Client: What surface of the target does this antibody Fv cover?

Consultant: A mostly helical face of a bacteriocin immunity protein from Listeria weihenstephanensis, with an aromatic patch bordered by charged and polar residues. Both the structures and the verdicts on whether binding rises, falls or holds are computed, not measured.

Client: Here are the sequences, numbered sequentially along each chain.

Target: MEQGSKQLVHELYNSLEQPDMKEVKDALLKVYAKLKDEDSKDNIALIGPLVKFIYFTAFAQKLHFNEEQNKLIGKLSDIGKTAHPEGLLRPSIRPF

Starting binder: VH: EVQLVESGGGLIQPGGSLRLSCAASGLTSSNDFMSWVRQAPGKGLEWVSVILGGDLTLYADSVKGRFTISRDNSKNTLYLQMNSLRAEDTAVYYCARDGNRSESWGQGTLVTVSS VL: DIQMTQSPSSLSASVGDRVTITCQASQDVGKFLNWYQQKPGKAPKLLIYDASKLDTGVPSRFSGSGSGTDFTFTISSLQPEDIATYYCQQGYFGSLTFGQGTRLEIK

Predicted complex (target, then binder):
């Protein structure tokens, strides 16, 4: 079964059990509240900036994701690229 | 442990182009974050660029539009394409790799931009 | 862009001294601040991340504190091998900046 973005965000959020993940978890929750059940242009437009935020925050805070977490983030990254392939090449700002 | 070796530095005239390479060996991941940091002779560190997951790239304002960071995961190599070089780009260029709770740096390659 | 200002620009101290270096950000960077050590002729080395967390293998005489705009790096008892230039680096989302550096010498 292919997972939609809302389900992926939910699973990623629940997988982040480490105490240092608060900023990533807060962003996931904020985006989750805005996602519709079925993926749409609106959903995909939120996912691109979310992925940029996650990767940049991990770089800035020296966070390390386990293999499951990296797989989930990668799936979200692929979804975000389908709407705006060039969007992931631009510098990211706080998307929320 | 990851070892990084930069290459491609040299003497170039203003307006010229160079491509720097950073070859990695050891235990690496395609999820590692990689960056370029430069240091003008006798000066401090200056961040240049970073490539993150999903090939997300960020650049310092001083190099936007002139420099391009990229990587080839099959060759375990990071690149910096530098165009429209200026005298103020003269520096030792370091590559850095952030992965698996460790941060590795190369020893640097010197780029001199002078008439 | 966020500007990072370190103080002092240089200092000399004796072995055993307590050394303090400060870093001020031009705007709130939360706890997204790292400290790097660069020994002469060598690449930089990460010492402290997230304002106060020691990187693996870093001796406990090194410490960091602060949040927001004001950060402090401390060496509790200076050792001869601590001769280096020290840099703060902010990592606030969308922007990365090093301070100008603090050169530390032994008297």
């Amino acid at each position: 079964m292919e997972q939609g973005s809302k389900q992926l965000v939910h699973e990623l959020y629940n997988s982040l059990e480490q105490p240092d993940m608060k900023e990533v978890k807060d962003a996931l929750l904020k985006v989750y509240a805005k996602l519709k059940d079925e993926d749409s242009k609106d959903n995909i437009a939120l996912i691109g900036p979310l992925v940029k935020f996650i990767y940049f925050t991990a770089f800035a805070q020296k966070l390390h994701f386990n293999e499951e977490q990296n797989k989930l983030i990668g799936k979200l990254s692929d979804i975000g690229k389908t709407a705006h392939p060039e969007g992931l090449l631009r510098p990211s700002i706080r998307p929320f | 442990e990851v070892q990084l070796v930069e290459s491609g530095g040299g003497l170039i005239q203003p307006g010229g182009s160079l491509r720097l390479s950073c070859a990695a060996s050891g235990l690496t991941s395609s999820n590692d974050f990689m960056s370029w940091v430069r240091q003008a002779p006798g000066k401090g560190l200056e961040w240049v660029s970073v490539i993150l997951g999903g090939d997300l790239t960020l650049y310092a304002d001083s190099v936007k539009g002139r420099f391009t960071i990229s990587r080839d995961n099959s060759k375990n190599t990071l690149y910096l394409q530098m165009n429209s070089l200026r005298a103020e780009d003269t520096a030792v260029y370091y590559c850095a790799r952030d992965g698996n709770r460790s941060e590795s740096w190369g020893q640097g390659t010197l780029v001199t931009v002078s008439s | 862009d966020i500007q990072m200002t370190q103080s002092p620009s240089s200092l000399s101290a004796s072995v055993g001294d307590r050394v303090t270096i400060t870093c001020q950000a031009s705007q709130d960077v939360g706890k997204f601040l790292n400290w790097y050590q660069q020994k002469p002729g060598k690449a930089p080395k990460l010492l402290i991340y997230d304002a106060s967390k020691l990187d693996t293998g870093v001796p406990s005489r090194f410490s960091g504190s602060g949040s927001g705009t004001d950060f402090t790096f401390t060496i509790s008892s200076l050792q001869p091998e601590d001769i280096a230039t020290y840099y703060c680096q902010q990592g606030y989302f969308g922007s990365l900046t090093f301070g100008q550096g603090t050169r530390l010498e032994i008297k």

Each variant is compared with the reference, the best design so far. VL Y49 rests against target K62. Is Y49→F predicted to be bad news for binding?

Consultant: No, it's neutral news, and the reference stays. Phenylalanine still meets K62, so the hydroxyl seems dispensable. VL Y92 loses its hold on target R94, while the VH N100 backbone gains a hydrogen bond to target H64.

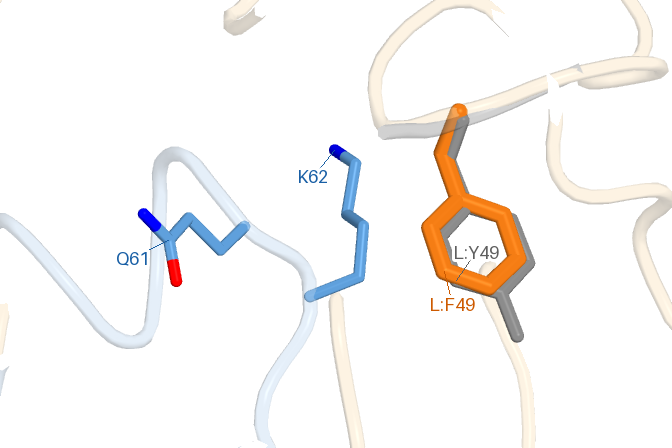
VL Y49→F beside target Q61 and K62, with the old side chain gray, the new one orange and target residues blue. These views use one predicted model apiece and draw its polar contacts as dashes; the discussion ignores those that don't recur across predictions.

Client: VH L56 lies against target K52. Does L56→D make this a weaker binder?

Consultant: No, predicted binding is essentially unchanged, so leucine stays. Despite its opposite charge, aspartate only grazes K52. VH L58 picks up that contact, perhaps compensating.

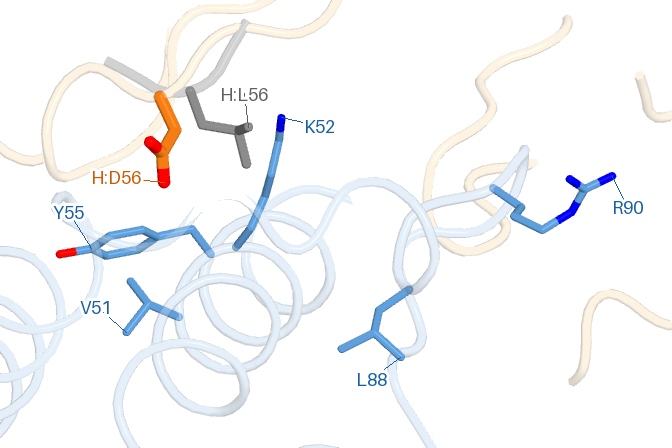
VH L56→D near target V51, K52 and Y55.

Client: VH F33 contacts target Y55, A58 and F59, and VH D98 forms a salt bridge with target K62. Does F33→I/D98→L strengthen or weaken the modelled complex?

Consultant: Weakens it, and the pair is dropped. No reliable pose emerges. Losing an aromatic ring or a charge could be responsible, but the two can't be separated.

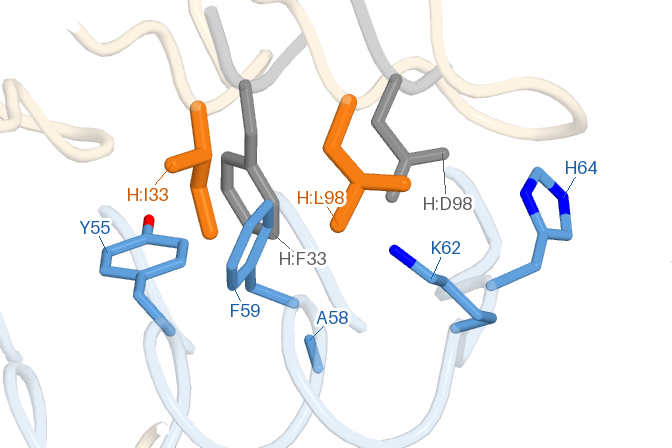
VH F33→I/D98→L with target Y55, A58, F59 and K62.

Client: VL G91 brushes target F56 and A60, and VL G94 brushes F56. Quick check on G91→D/G94→V: gain, loss or wash?

Consultant: A large predicted loss, so both glycines stay. The binder can't be placed with confidence. This CDR-L3 loop may need glycine's small size or flexibility at one or both positions.

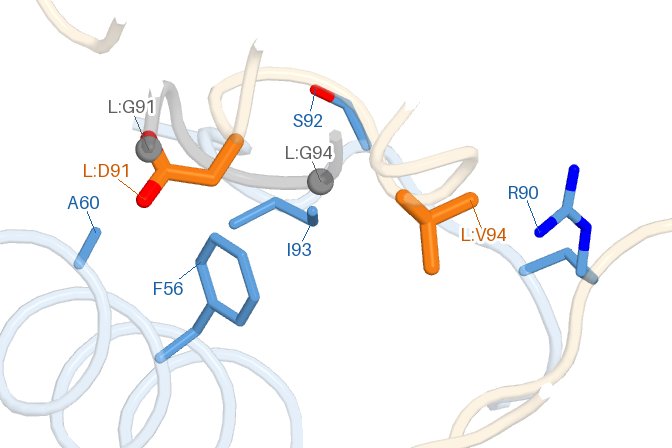
VL G91→D/G94→V near target F56, A60 and I93.

Client: VL S95 has only a glancing contact with target F56. Would you tag S95→N better, worse or tie?

Consultant: A predicted tie, leaving the reference in place. Asparagine finds no lasting partner, suggesting a peripheral position. The salt bridge from VH D98 to target K62 also disappears without evident cost.

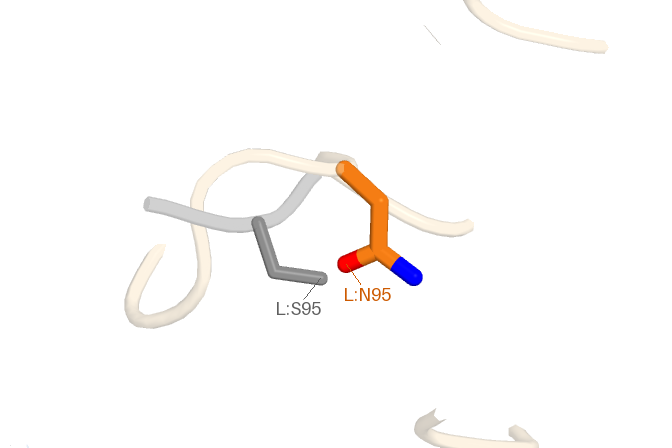
VL S95→N, with the old binder laid onto the new pose and no target residue close enough to draw.

Client: In CDR-H2, VH G53 skims target Y55 and VH L58 sits on target F56. Should G53→P/L58→V be considered a downgrade?

Consultant: No, a large predicted upgrade, and it becomes the reference. Proline lies against Y55, and valine keeps F56. VH S35 and V50 now reach target F59 and F56 respectively, and the VH T57 backbone hydrogen-bonds to target K52, though VH L52 loses F59. A stiffer loop and a shorter side chain may seat VH better on the aromatic patch, but neither replacement can be credited alone.

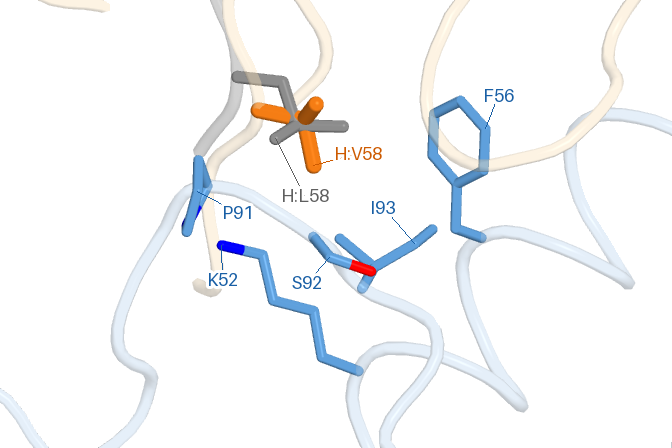
VH L58→V near target K52, F56 and I93.

Client: VH L56 now touches target K52 and L88. Is L56→I bad news for predicted binding?

Consultant: No, good news: it rises, and isoleucine joins the reference. It keeps K52 but not L88, and both the VH T57 hydrogen bond and the VH D98 salt bridge are lost, so the contacts don't explain the gain. Since aspartate was tolerated earlier, shape may matter more here than hydrophobicity.

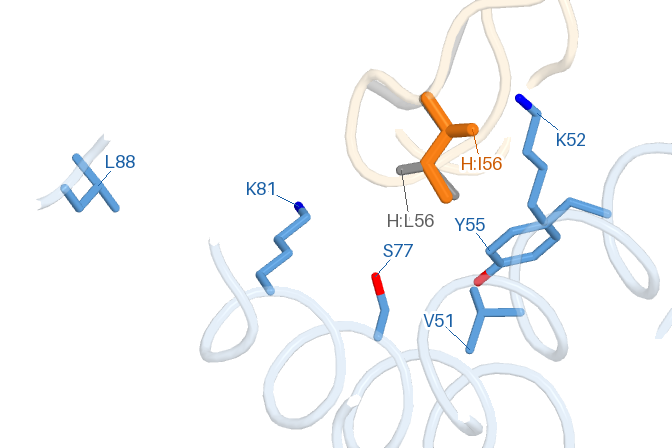
VH L56→I among target V51, K52, Y55 and L88.

Client: VH N31 just reaches target N70, and VL F32 lies against target E23 and Q61. Does VH N31→Y/VL F32→Y make a weaker binder?

Consultant: No, a stronger one by prediction, and both carry forward. VH Y31 makes fuller contact with N70, while VL Y32 keeps both partners. Tyrosine's broad ring and hydroxyl plausibly suit these polar margins, although either replacement could account for the gain.

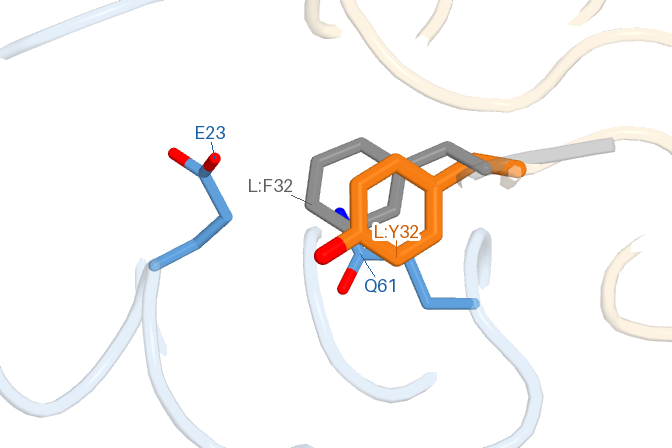
VL F32→Y beside target E23 and Q61.

Client: VH R101 leans on target H64 and hydrogen-bonds to it through the backbone, and VL Y32 contacts target E23 and Q61. Does VH R101→A/VL Y32→E strengthen or weaken the complex?

Consultant: It sharply weakens the modelled complex and is discarded. Alanine hardly reaches H64. Glutamate gains a hydrogen bond to Q61 and a salt bridge with target R94, but puts negative charge near E23. That repulsion, the loosened grip on H64, or both may outweigh the new bonds.

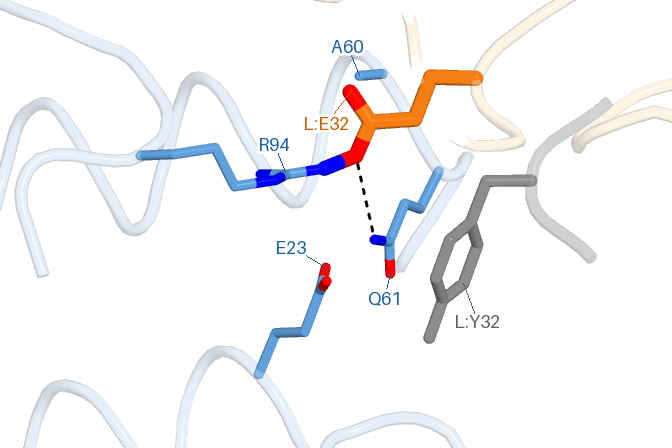
VL Y32→E with target E23, A60, Q61 and R94.

Client: VH P53 sits on target Y55, and VH R101 holds target H64. Is P53→F/R101→N a gain, loss or wash?

Consultant: A heavy predicted loss, so the reference stands. Phenylalanine still meets Y55 but lacks proline's backbone restraint, and asparagine scarcely touches H64. Both variants lacking R101 fare badly, which suggests it matters, though each carries another replacement.

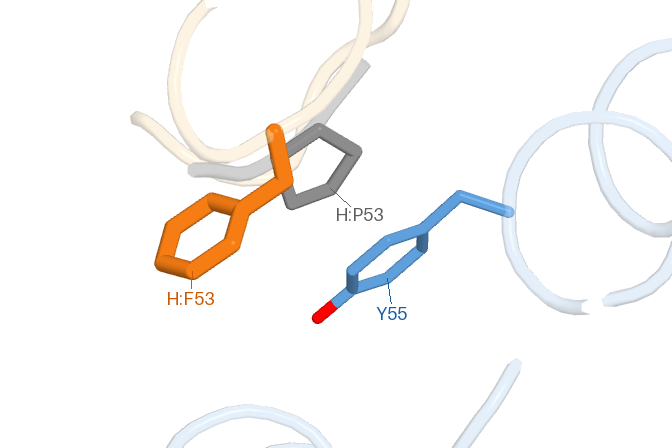
VH P53→F against target Y55.

Client: VL L96 contacts target F59. How would you tag L96→G: better, worse or tie?

Consultant: Far worse in the prediction, so leucine stays. Glycine makes no stable contact, and VH S35 and V50 lose target F59 and F56. Removing the side chain probably leaves a hollow where VH and VL meet over those rings, and new contacts from VH I56 don't make up for it.

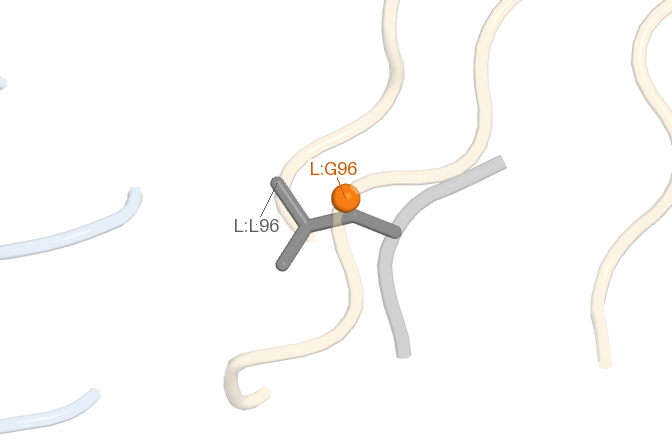
VL L96→G, with the old binder laid onto the new pose and no target residue near enough to show.

Client: VH F33 rests on target Y55, A58 and F59. Does F33→H count as a downgrade from the reference?

Consultant: Yes, a steep predicted downgrade, and it isn't kept. Histidine retains A58 and F59 but loses Y55 and gains nothing. Its smaller, more polar ring probably fits this hydrophobic spot poorly.

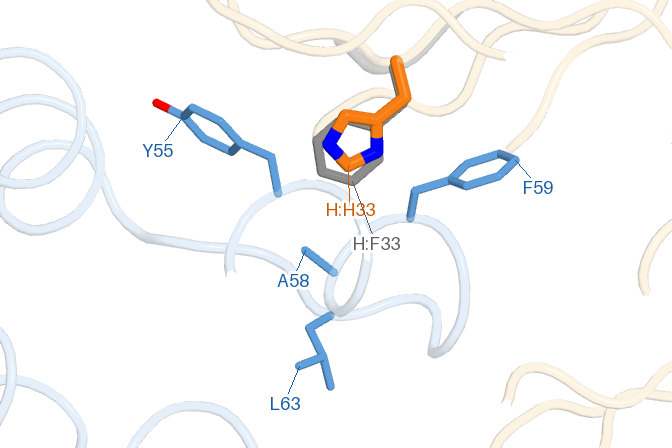
VH F33→H with target Y55, A58, F59 and L63.

Client: VL G91 is in faint contact with target A60. Is G91→L bad news?

Consultant: Yes, predicted binding suffers, and glycine remains. Leucine presses against target F59 and A60, but VH S35, V50 and V58 lose their contacts with the aromatic patch. The bulk seems to nudge VH away, consistent with the earlier loss when aspartate was among the replacements in this loop.

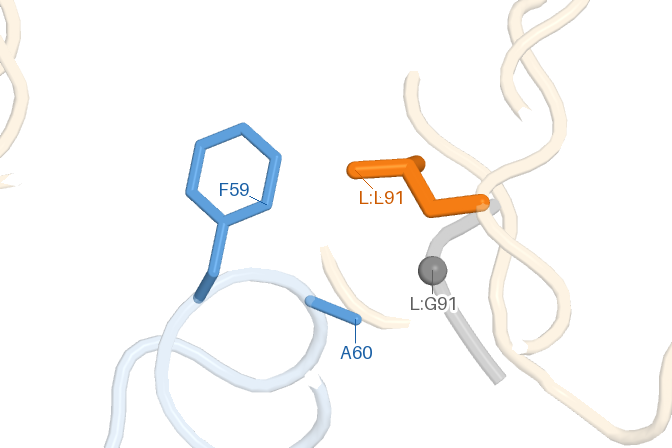
VL G91→L beside target F59 and A60.

Client: Back to VH F33, on target Y55, A58 and F59. Does F33→Y make a weaker binder?

Consultant: No, it is predicted to be stronger and becomes the reference. Tyrosine keeps A58 and F59, adds target H64 and hydrogen-bonds to the backbone of target L63. Like histidine, it gives up Y55, so that contact seems expendable. The likely advantage is a full-sized ring whose hydroxyl reaches a partner.

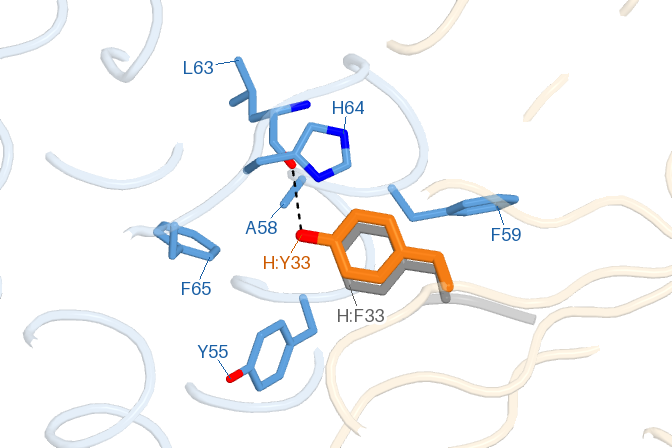
VH F33→Y with target A58, F59, L63 and H64.

Client: The VH G54 backbone hydrogen-bonds to target K81, while VL V29 has no consistent target contact. Does VH G54→V/VL V29→I strengthen or weaken the complex?

Consultant: Neither, by prediction, so the reference holds. Valine exchanges the hydrogen bond for contact with target Y55 and S77, possibly an even trade. Isoleucine stays clear of the target.

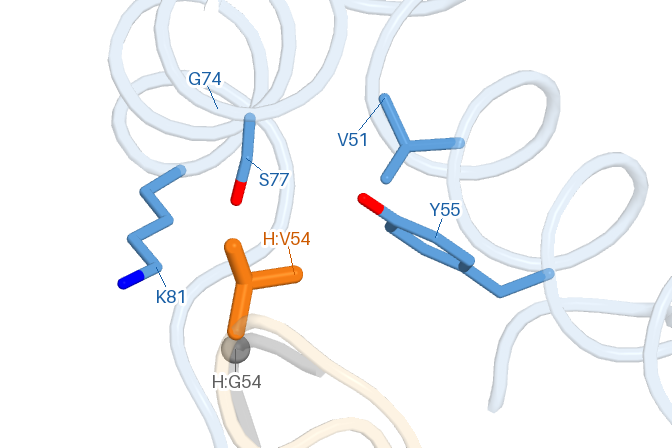
VH G54→V near target Y55, S77 and K81.

Client: Which design comes out best overall?

Consultant: The one carrying VH N31→Y/F33→Y/G53→P/L56→I/L58→V and VL F32→Y. It is predicted to bind far better than the start, with a confidently modelled interface.

Final binder: VH: EVQLVESGGGLIQPGGSLRLSCAASGLTSSYDYMSWVRQAPGKGLEWVSVILPGDITVYADSVKGRFTISRDNSKNTLYLQMNSLRAEDTAVYYCARDGNRSESWGQGTLVTVSS VL: DIQMTQSPSSLSASVGDRVTITCQASQDVGKYLNWYQQKPGKAPKLLIYDASKLDTGVPSRFSGSGSGTDFTFTISSLQPEDIATYYCQQGYFGSLTFGQGTRLEIK

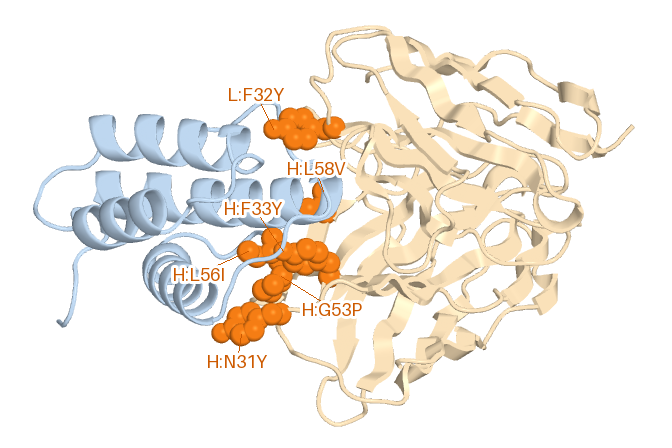
The whole final complex, with the target pale blue, the binder pale orange and side chains that differ from the start as orange spheres.

Client: What does this target want from a binder?

Consultant: The predictions favor close hydrophobic cover of target Y55, F56 and F59, supplied by VH W47, V50, L52, P53 and V58 together with VL L96. They favor tyrosine at VH 33, bridging F59 and the target's L63 backbone, isoleucine at VH 56 beside target K52, and glycine at VL 91.

Around the rim, the favored design has tyrosines at VH 31 and VL 32, facing target N70 and E23/Q61 respectively. It retains salt bridges from VH E103 to target K62 and from VL K53 to target D20, though neither is tested directly.

The predictions argue against shrinking VL L96, enlarging VL G91 or putting histidine at VH 33. With less certainty, because those replacements come in pairs, they also discourage giving up VH R101 or placing an acid near target E23.